Mutations of a nanobody directed at a clostridial ParB/Sulfiredoxin domain protein

The target is a ParB/Sulfiredoxin domain-containing protein from Clostridia.

Target sequence: MELSGLKLSDIHPSQFYISLEKLRQVEKWFRPDDLSHFEPVPVKRLNGRIIFTDGHTRAFAAYRKGLAKIPLVWDEDELDWEAYQLCADACSSRGIHTISDLQDRVVDADVYQHLWNDWCDTLHEILALRRSRPSLYSDYNNNGDES

Starting nanobody, numbered sequentially rather than by an antibody scheme: DVQLVESGGGLVQAGGSLRVSCAASGRFFGRTVMGWFRQAPGKEREFVAAIRRGTRRKYYADSVKGRFTISRDSAKNTVYLQMNSLKPEDTAVYYCAAGNADYKEEIFSAEGYDYWGQGTQVTVSS

In silico complex, binder last:
Amino acid sequence: MELSGLKLSDIHPSQFYISLEKLRQVEKWFRPDDLSHFEPVPVKRLNGRIIFTDGHTRAFAAYRKGLAKIPLVWDEDELDWEAYQLCADACSSRGIHTISDLQDRVVDADVYQHLWNDWCDTLHEILALRRSRPSLYSDYNNNGDES
Amino acid sequence: DVQLVESGGGLVQAGGSLRVSCAASGRFFGRTVMGWFRQAPGKEREFVAAIRRGTRRKYYADSVKGRFTISRDSAKNTVYLQMNSLKPEDTAVYYCAAGNADYKEEIFSAEGYDYWGQGTQVTVSS
Repeated sequence: MELSGLKLSDIHPSQFYISLEKLRQVEKWFRPDDLSHFEPVPVKRLNGRIIFTDGHTRAFAAYRKGLAKIPLVWDEDELDWEAYQLCADACSSRGIHTISDLQDRVVDADVYQHLWNDWCDTLHEILALRRSRPSLYSDYNNNGDES
Repeated sequence: DVQLVESGGGLVQAGGSLRVSCAASGRFFGRTVMGWFRQAPGKEREFVAAIRRGTRRKYYADSVKGRFTISRDSAKNTVYLQMNSLKPEDTAVYYCAAGNADYKEEIFSAEGYDYWGQGTQVTVSS
């Protein structure tokens, strides 16, 4: 899959708030007619979707300026993809499928810090608890396709 | 929350080499950059190097380019700073940091980092 064919509308968010303060900082330097200094936004293919793994604020800023495309890069790190899948699903359950759906989710920095970071911390704790259990209940057997 | 623990500091002769490490634990998704700052006595904390998650793009202060190399082991959530050709001017406490520096205008500013380690002392004798 080539990144050059992807529009902002083809990419699914993995967070459901935009910090107003972060957005204002991005808009001070963002120049929609000169993207040479725009650091590419990382994306990942997960479970039939392409999702943002970071860069929601600058992607949203670009959307607000009318851009259909921005510089993108495939995320090649080993990240917690189960957590990212759950974040993307949480977005979908809230009616958030593209970056434009965050228009009503721009919140002040204190609300962003508390609501988004608290949600992420809770998700992390839940995943840590599930992963500490014996593997029989969460095991993904590779030797046979017993499902 | 994120916890950052530095190790590997010490005393080294000028021209020598040293490698410092930063192990990260706790919640880590949503942080796009890890880096190193340093603070010498009586000076302000200054940027040294950073590595972006995902793209693995690396950033260096002009004073360390060509001598220091940053790298990351994603499986261990550990960032390394290899310091070669050390000078007495490199003497400082080296702090590991993590954050989303794009929000804070630039990766080179301490204000772009939300989490900090306790620091490890590097001393370069002449």

All structures and binding effects described here are computed, and none is measured.

Carrying p.Phe29Leu + p.Arg56Pro, the nanobody is predicted to bind far more weakly than its parent, the starting design. In the parent, CDR1 Phe29 rests against target helix residues Ala83, Tyr84, Cys120 and Leu123, and CDR2 Arg56 forms a salt bridge with target Asp77. The variant cannot be placed reliably, so loss of the ring, loss of the charge and backbone restriction by proline all remain possible causes.

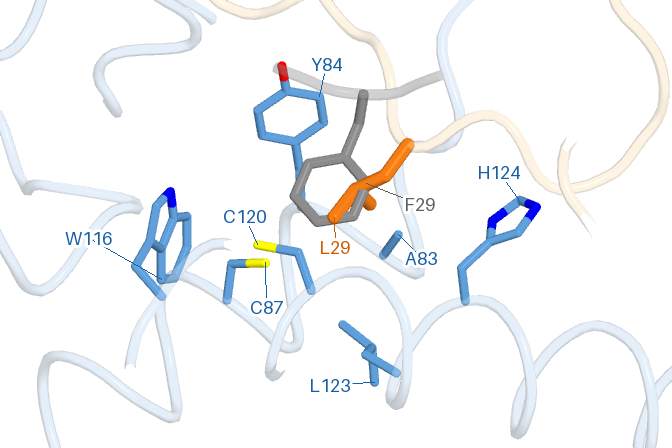
The p.Phe29Leu site near target Ala83, Tyr84, Cys120 and Leu123, with the old side chain gray, the new one orange and target residues blue. Throughout, dashed lines are the polar contacts of just the one model drawn; some don't hold up in repeat predictions, and the text doesn't count them.

In the p.Thr32Asn + p.Glu105Ala variant, the modelled interaction is strengthened, and this design becomes the parent. CDR1 Asn32 keeps the packing of threonine against target Asp54 and adds a hydrogen bond, a natural pairing of amide and carboxylate. CDR3 position 105 has no stable contact in either form, although binder Asp102 now meets target Lys22. Neither mutation is tested alone.

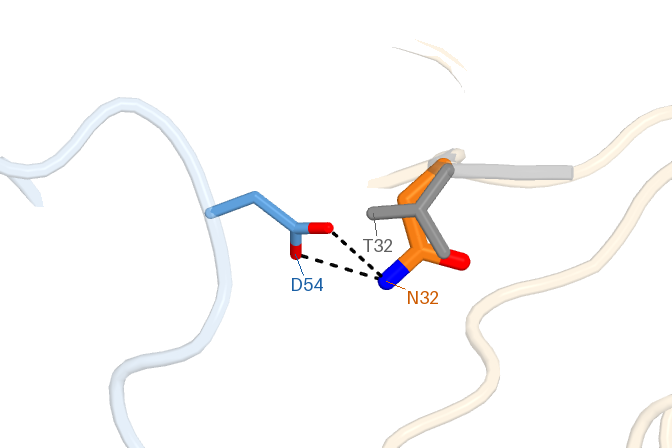
The p.Thr32Asn site beside target Asp54.

When the binder is modified by p.Tyr103Gly, its predicted affinity rises, and the mutation is carried forward. The CDR3 tyrosine lies against target Gln25 and Trp29, whereas glycine only grazes Trp29. Binder Asp102 trades its contacts with target Lys22 and its hydrogen bond to Thr57 for packing against target Val26 and a bond to the Arg58 backbone. Binder Arg57 also reaches target Pro40. Removing the ring may let the loop settle more favorably.

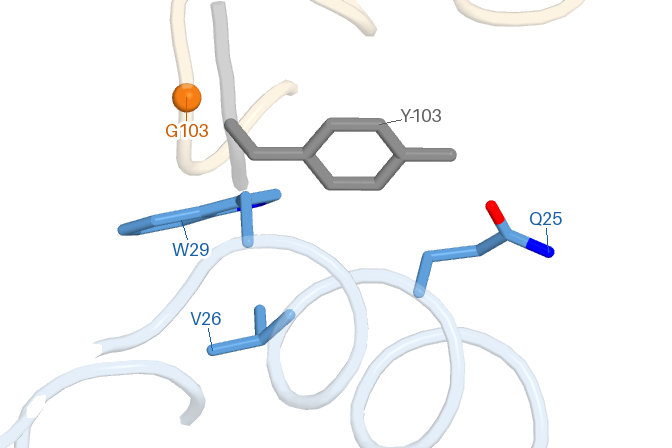
The p.Tyr103Gly site with target Gln25, Val26 and Trp29.

For p.Gly54Val + p.Glu106Asp, computed binding is far lower. CDR2 Val54 contacts target Pro42 and Asp75 but lacks the backbone hydrogen bond that glycine makes to target Asp77. In CDR3, the shorter Asp106 loses the hydrogen bond to target Trp29. Crowding at the first site or insufficient reach at the second could be responsible.

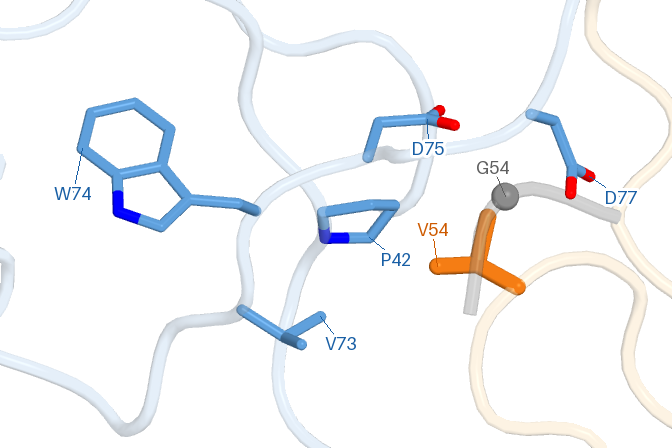
The p.Gly54Val site with target Pro42, Asp75 and Asp77.

In terms of predicted binding, p.Gly26Leu + p.Arg53Lys is a step backward. Binder position 26 only skims target His124 with either residue. CDR2 Arg53 lies along target Leu79 and hydrogen-bonds to Tyr84, and lysine does neither, suggesting that positive charge alone is insufficient. Binder Arg27 also loses its salt bridge to target Asp121.

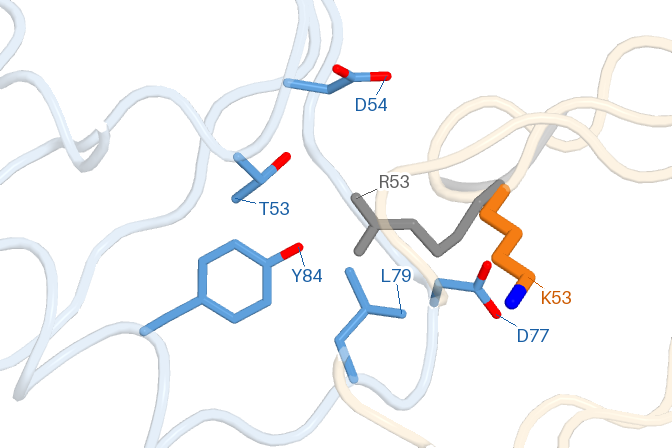
The p.Arg53Lys site with target Asp77, Leu79 and Tyr84.

The p.Arg53Met + p.Asp102Tyr design is expected to associate far less readily than the parent. There, Asp102 fits against target Val26, Thr57 and Arg58, holding the last through a salt bridge and hydrogen bonds. Tyrosine removes that charge, and methionine cannot reproduce the bond from Arg53 to target Tyr84. With no dependable pose for the variant, both explanations are tentative.

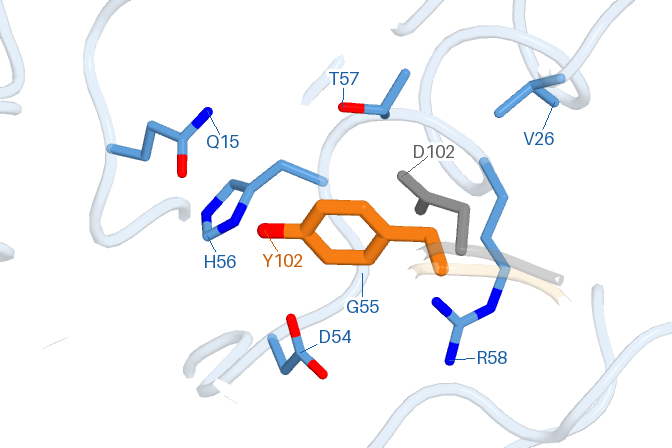
The p.Asp102Tyr site overlaid on the parent's pose, with target Val26, Thr57 and Arg58.

Carrying p.Gly26Leu + p.Arg52Pro, the binder forms a much weaker modelled interaction. Leu26 now contacts target His124 and Glu125, but proline removes the salt bridges from CDR2 Arg52 to target Glu39 and Asp54. The binder shifts, and its Arg27 stops packing against target Cys120 and Asp121. The new contacts apparently cannot offset these losses.

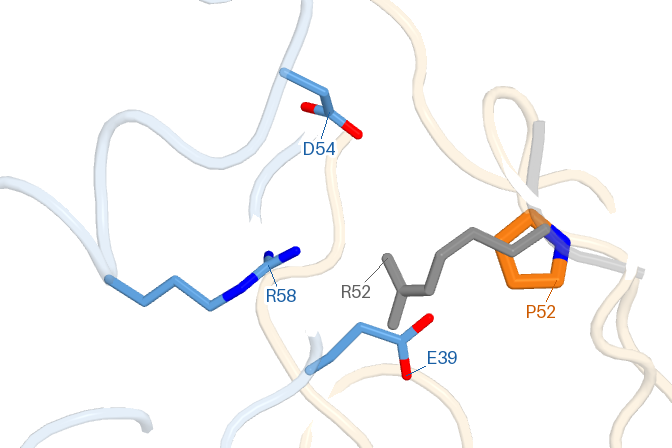
The p.Arg52Pro site with target Glu39, Asp54 and Arg58.

In the p.Asp102Leu + p.Ile107Asp variant, the predicted interaction is greatly weakened. The pose changes, with Leu102 lying against target Lys22, Gln25 and Val26 and no longer engaging Arg58. Binder position 107 gives up only a marginal contact with target Glu39. This is consistent with a need for an acid at 102, although the added charge at 107 may also contribute.

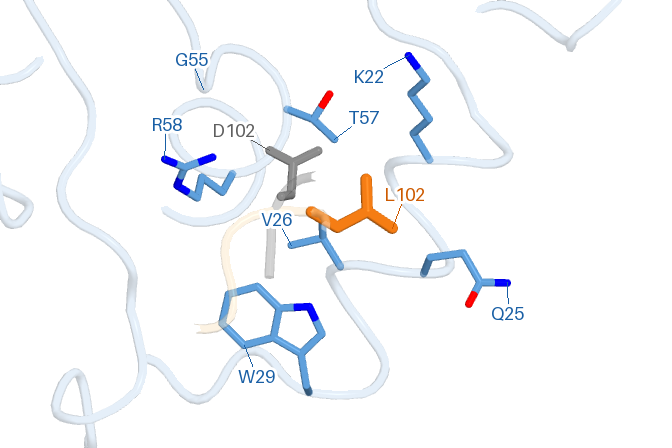
The p.Asp102Leu site with target Lys22, Gln25, Val26 and Arg58.

With p.Arg27Met + p.Arg57Met introduced, computed affinity falls. CDR1 Arg27 lies across target Cys120, Asp121 and His124 and pairs with the aspartate's charge, whereas neutral Met27 finds no lasting contact. CDR2 Met57 loses the packing against target Pro40 and only brushes Glu39. Either loss could account for the decline.

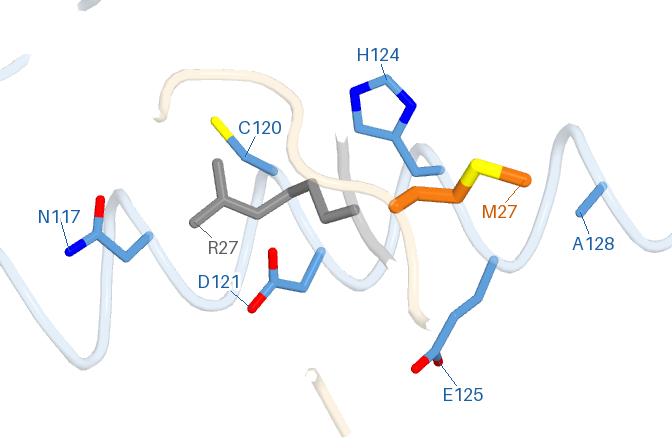
The p.Arg27Met site with target Cys120, Asp121 and His124.

For p.Gly54Leu, predicted binding is far lower. The parent's glycine brings its backbone within hydrogen-bonding distance of target Asp77, and the leucine variant has no trustworthy pose. Together with the valine design, this single mutation suggests that the site has little room for a bulky side chain.

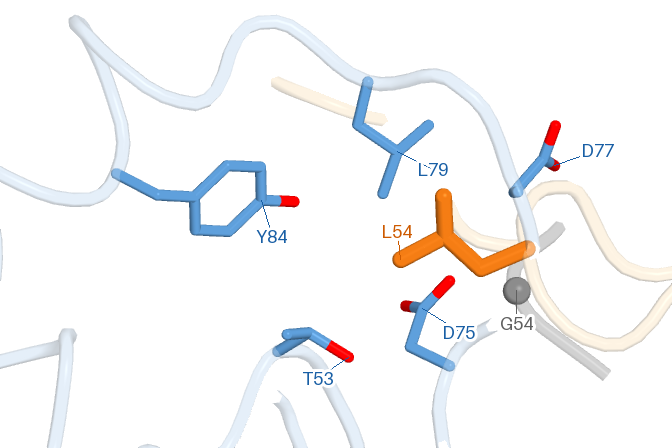
The p.Gly54Leu site overlaid on the parent's pose, with target Asp75, Asp77 and Leu79.

In terms of modelled binding, p.Arg57Ser is a loss relative to the parent. Serine gives up the contact with target Pro40 and scarcely reaches Glu39, while binder Glu106 loses its bond to target Trp29. Since methionine also fails to keep the proline contact, arginine's combination of length and charge may suit this loop.

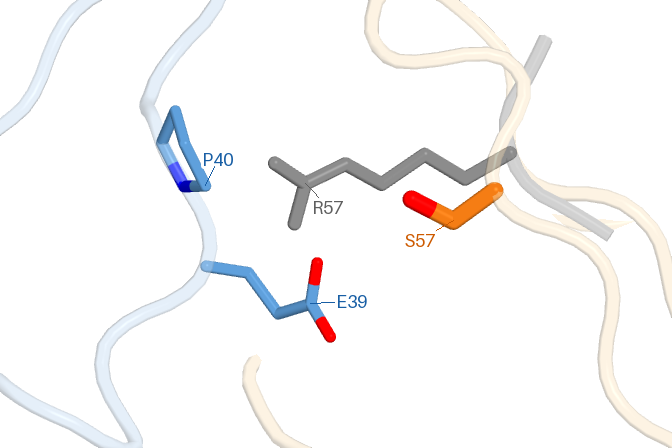
The p.Arg57Ser site with target Glu39 and Pro40.

The p.Arg52Gln + p.Glu106Leu design is predicted to associate much less readily. Gln52 hydrogen-bonds to target Asp54 but cannot replace the salt bridges. Leu106 exchanges the bond to target Trp29 for packing against Lys22, Gln25 and Val26. Binder Arg27 also loses its salt bridge to target Asp121, which binder Arg31 takes over. The polar contacts appear more valuable than their replacements.

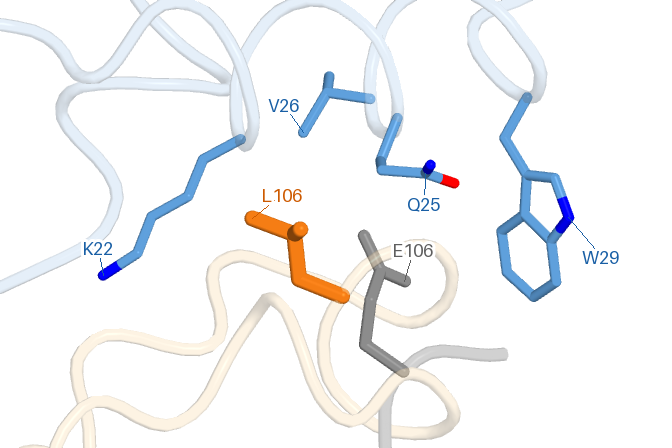
The p.Glu106Leu site with target Lys22, Gln25, Val26 and Trp29.

Carrying p.Arg52Pro + p.Tyr59Asp, the binder has a far weaker computed interaction. In the parent, both CDR2 residues engage target Glu39, Arg52 by a salt bridge and Tyr59 by packing and a hydrogen bond. The variant's pose is uncertain, but removing both partners and placing an acid near the glutamate is plausibly unfavorable.

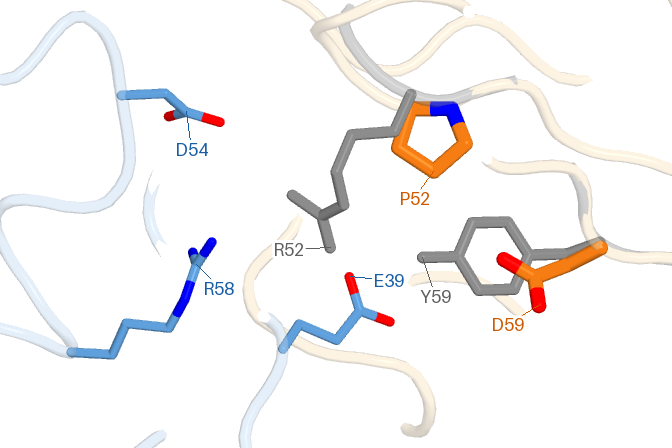
The p.Arg52Pro + p.Tyr59Asp sites overlaid on the parent's pose, with target Glu39, Asp54 and Arg58.

In the p.Arg53Tyr + p.Asp102Glu variant, the predicted interaction is strengthened, and this design becomes the parent. Tyr53 keeps the packing against target Leu79 but not the hydrogen bond to Tyr84, which now bonds to the backbone of binder Gly30. The longer Glu102 preserves the links to target Arg58, and adds packing against target Gly55 and a hydrogen bond to Thr57. The gain comes although Glu102 approaches the like charge of target Asp54 and binder Arg57 leaves target Pro40. The contributions of the two mutations cannot be separated.

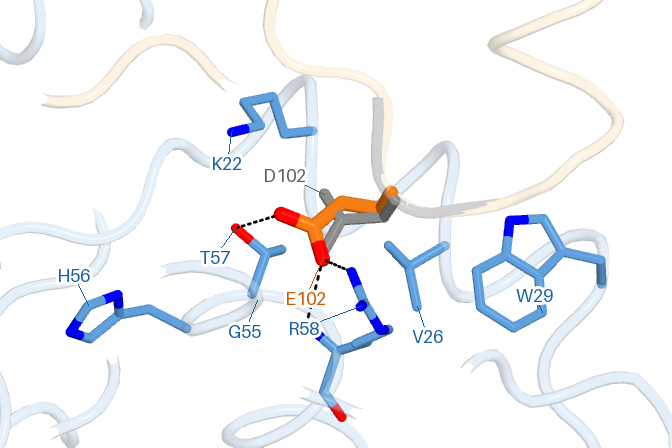
The p.Asp102Glu site with target Val26, Gly55, Thr57 and Arg58.

When the binder is modified by p.Arg56Asn, its expected affinity falls sharply. Arg56 hydrogen-bonds to the backbone of target Glu76 and rests against Asp77. Asparagine makes no persistent contact, and binder Tyr53 also loses target Leu79. A long, positive side chain probably helps hold CDR2 against this acidic loop.

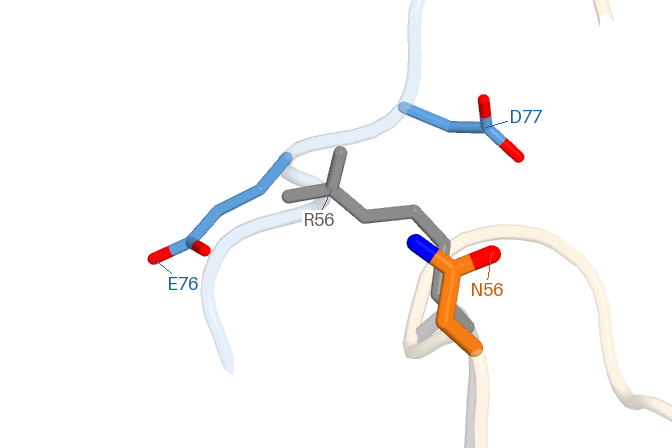
The p.Arg56Asn site with target Glu76 and Asp77.

For p.Gly30Phe, predicted binding is about steady, and the parent is retained. The CDR1 backbone bond to target Tyr84 gives way to ring packing against target Tyr84, Cys87 and Trp116, while binder Phe29 loses its contact with Cys87. The gains and losses seem to cancel.

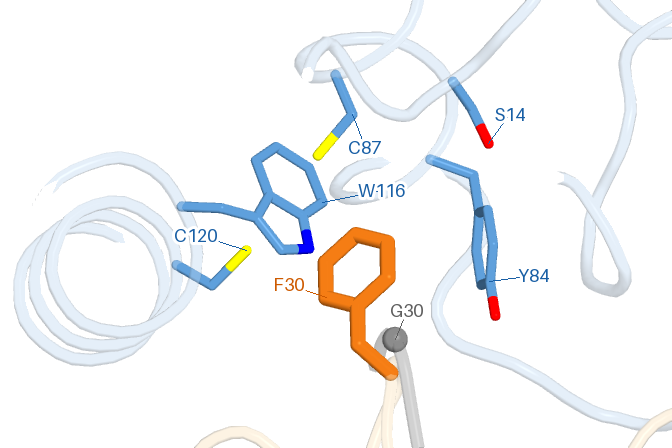
The p.Gly30Phe site with target Tyr84, Cys87 and Trp116.

The best design carries p.Thr32Asn + p.Arg53Tyr + p.Asp102Glu + p.Tyr103Gly + p.Glu105Ala. It is predicted to bind far better than the starting nanobody, and its interface is modelled with confidence.

Final sequence: DVQLVESGGGLVQAGGSLRVSCAASGRFFGRNVMGWFRQAPGKEREFVAAIRYGTRRKYYADSVKGRFTISRDSAKNTVYLQMNSLKPEDTAVYYCAAGNAEGKAEIFSAEGYDYWGQGTQVTVSS

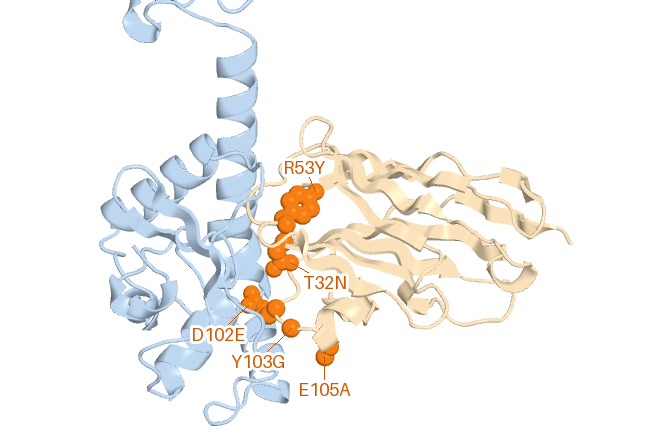
The final complex, with the target pale blue, the binder pale orange and side chains that differ from the start as orange spheres.

Overall, the predictions favor a basic CDR2 facing the target's acidic loops, with Arg52 between target Glu39 and Asp54 and Arg56 beside target Glu76 and Asp77. They also favor glycine at 54, arginine at 57, a residue at 53 that covers target Leu79, and Tyr59 bonded to target Glu39. In CDR1, the preferred arrangement pairs Arg27 with target Asp121, sets aromatic Phe29 against the target helices and bonds Asn32 to target Asp54. In CDR3, it places glutamate at 102 against target Arg58, glycine at 103, and Glu106 within reach of target Trp29.

Single mutations support the preferences at binder positions 54, 56, 57 and 103, whereas the others rest on paired mutations and modelled contacts. The predictions argue against bulk at 54 or 103, shortening the arginines at 56 or 57, and exchanging salt bridges or hydrogen bonds for nonpolar packing.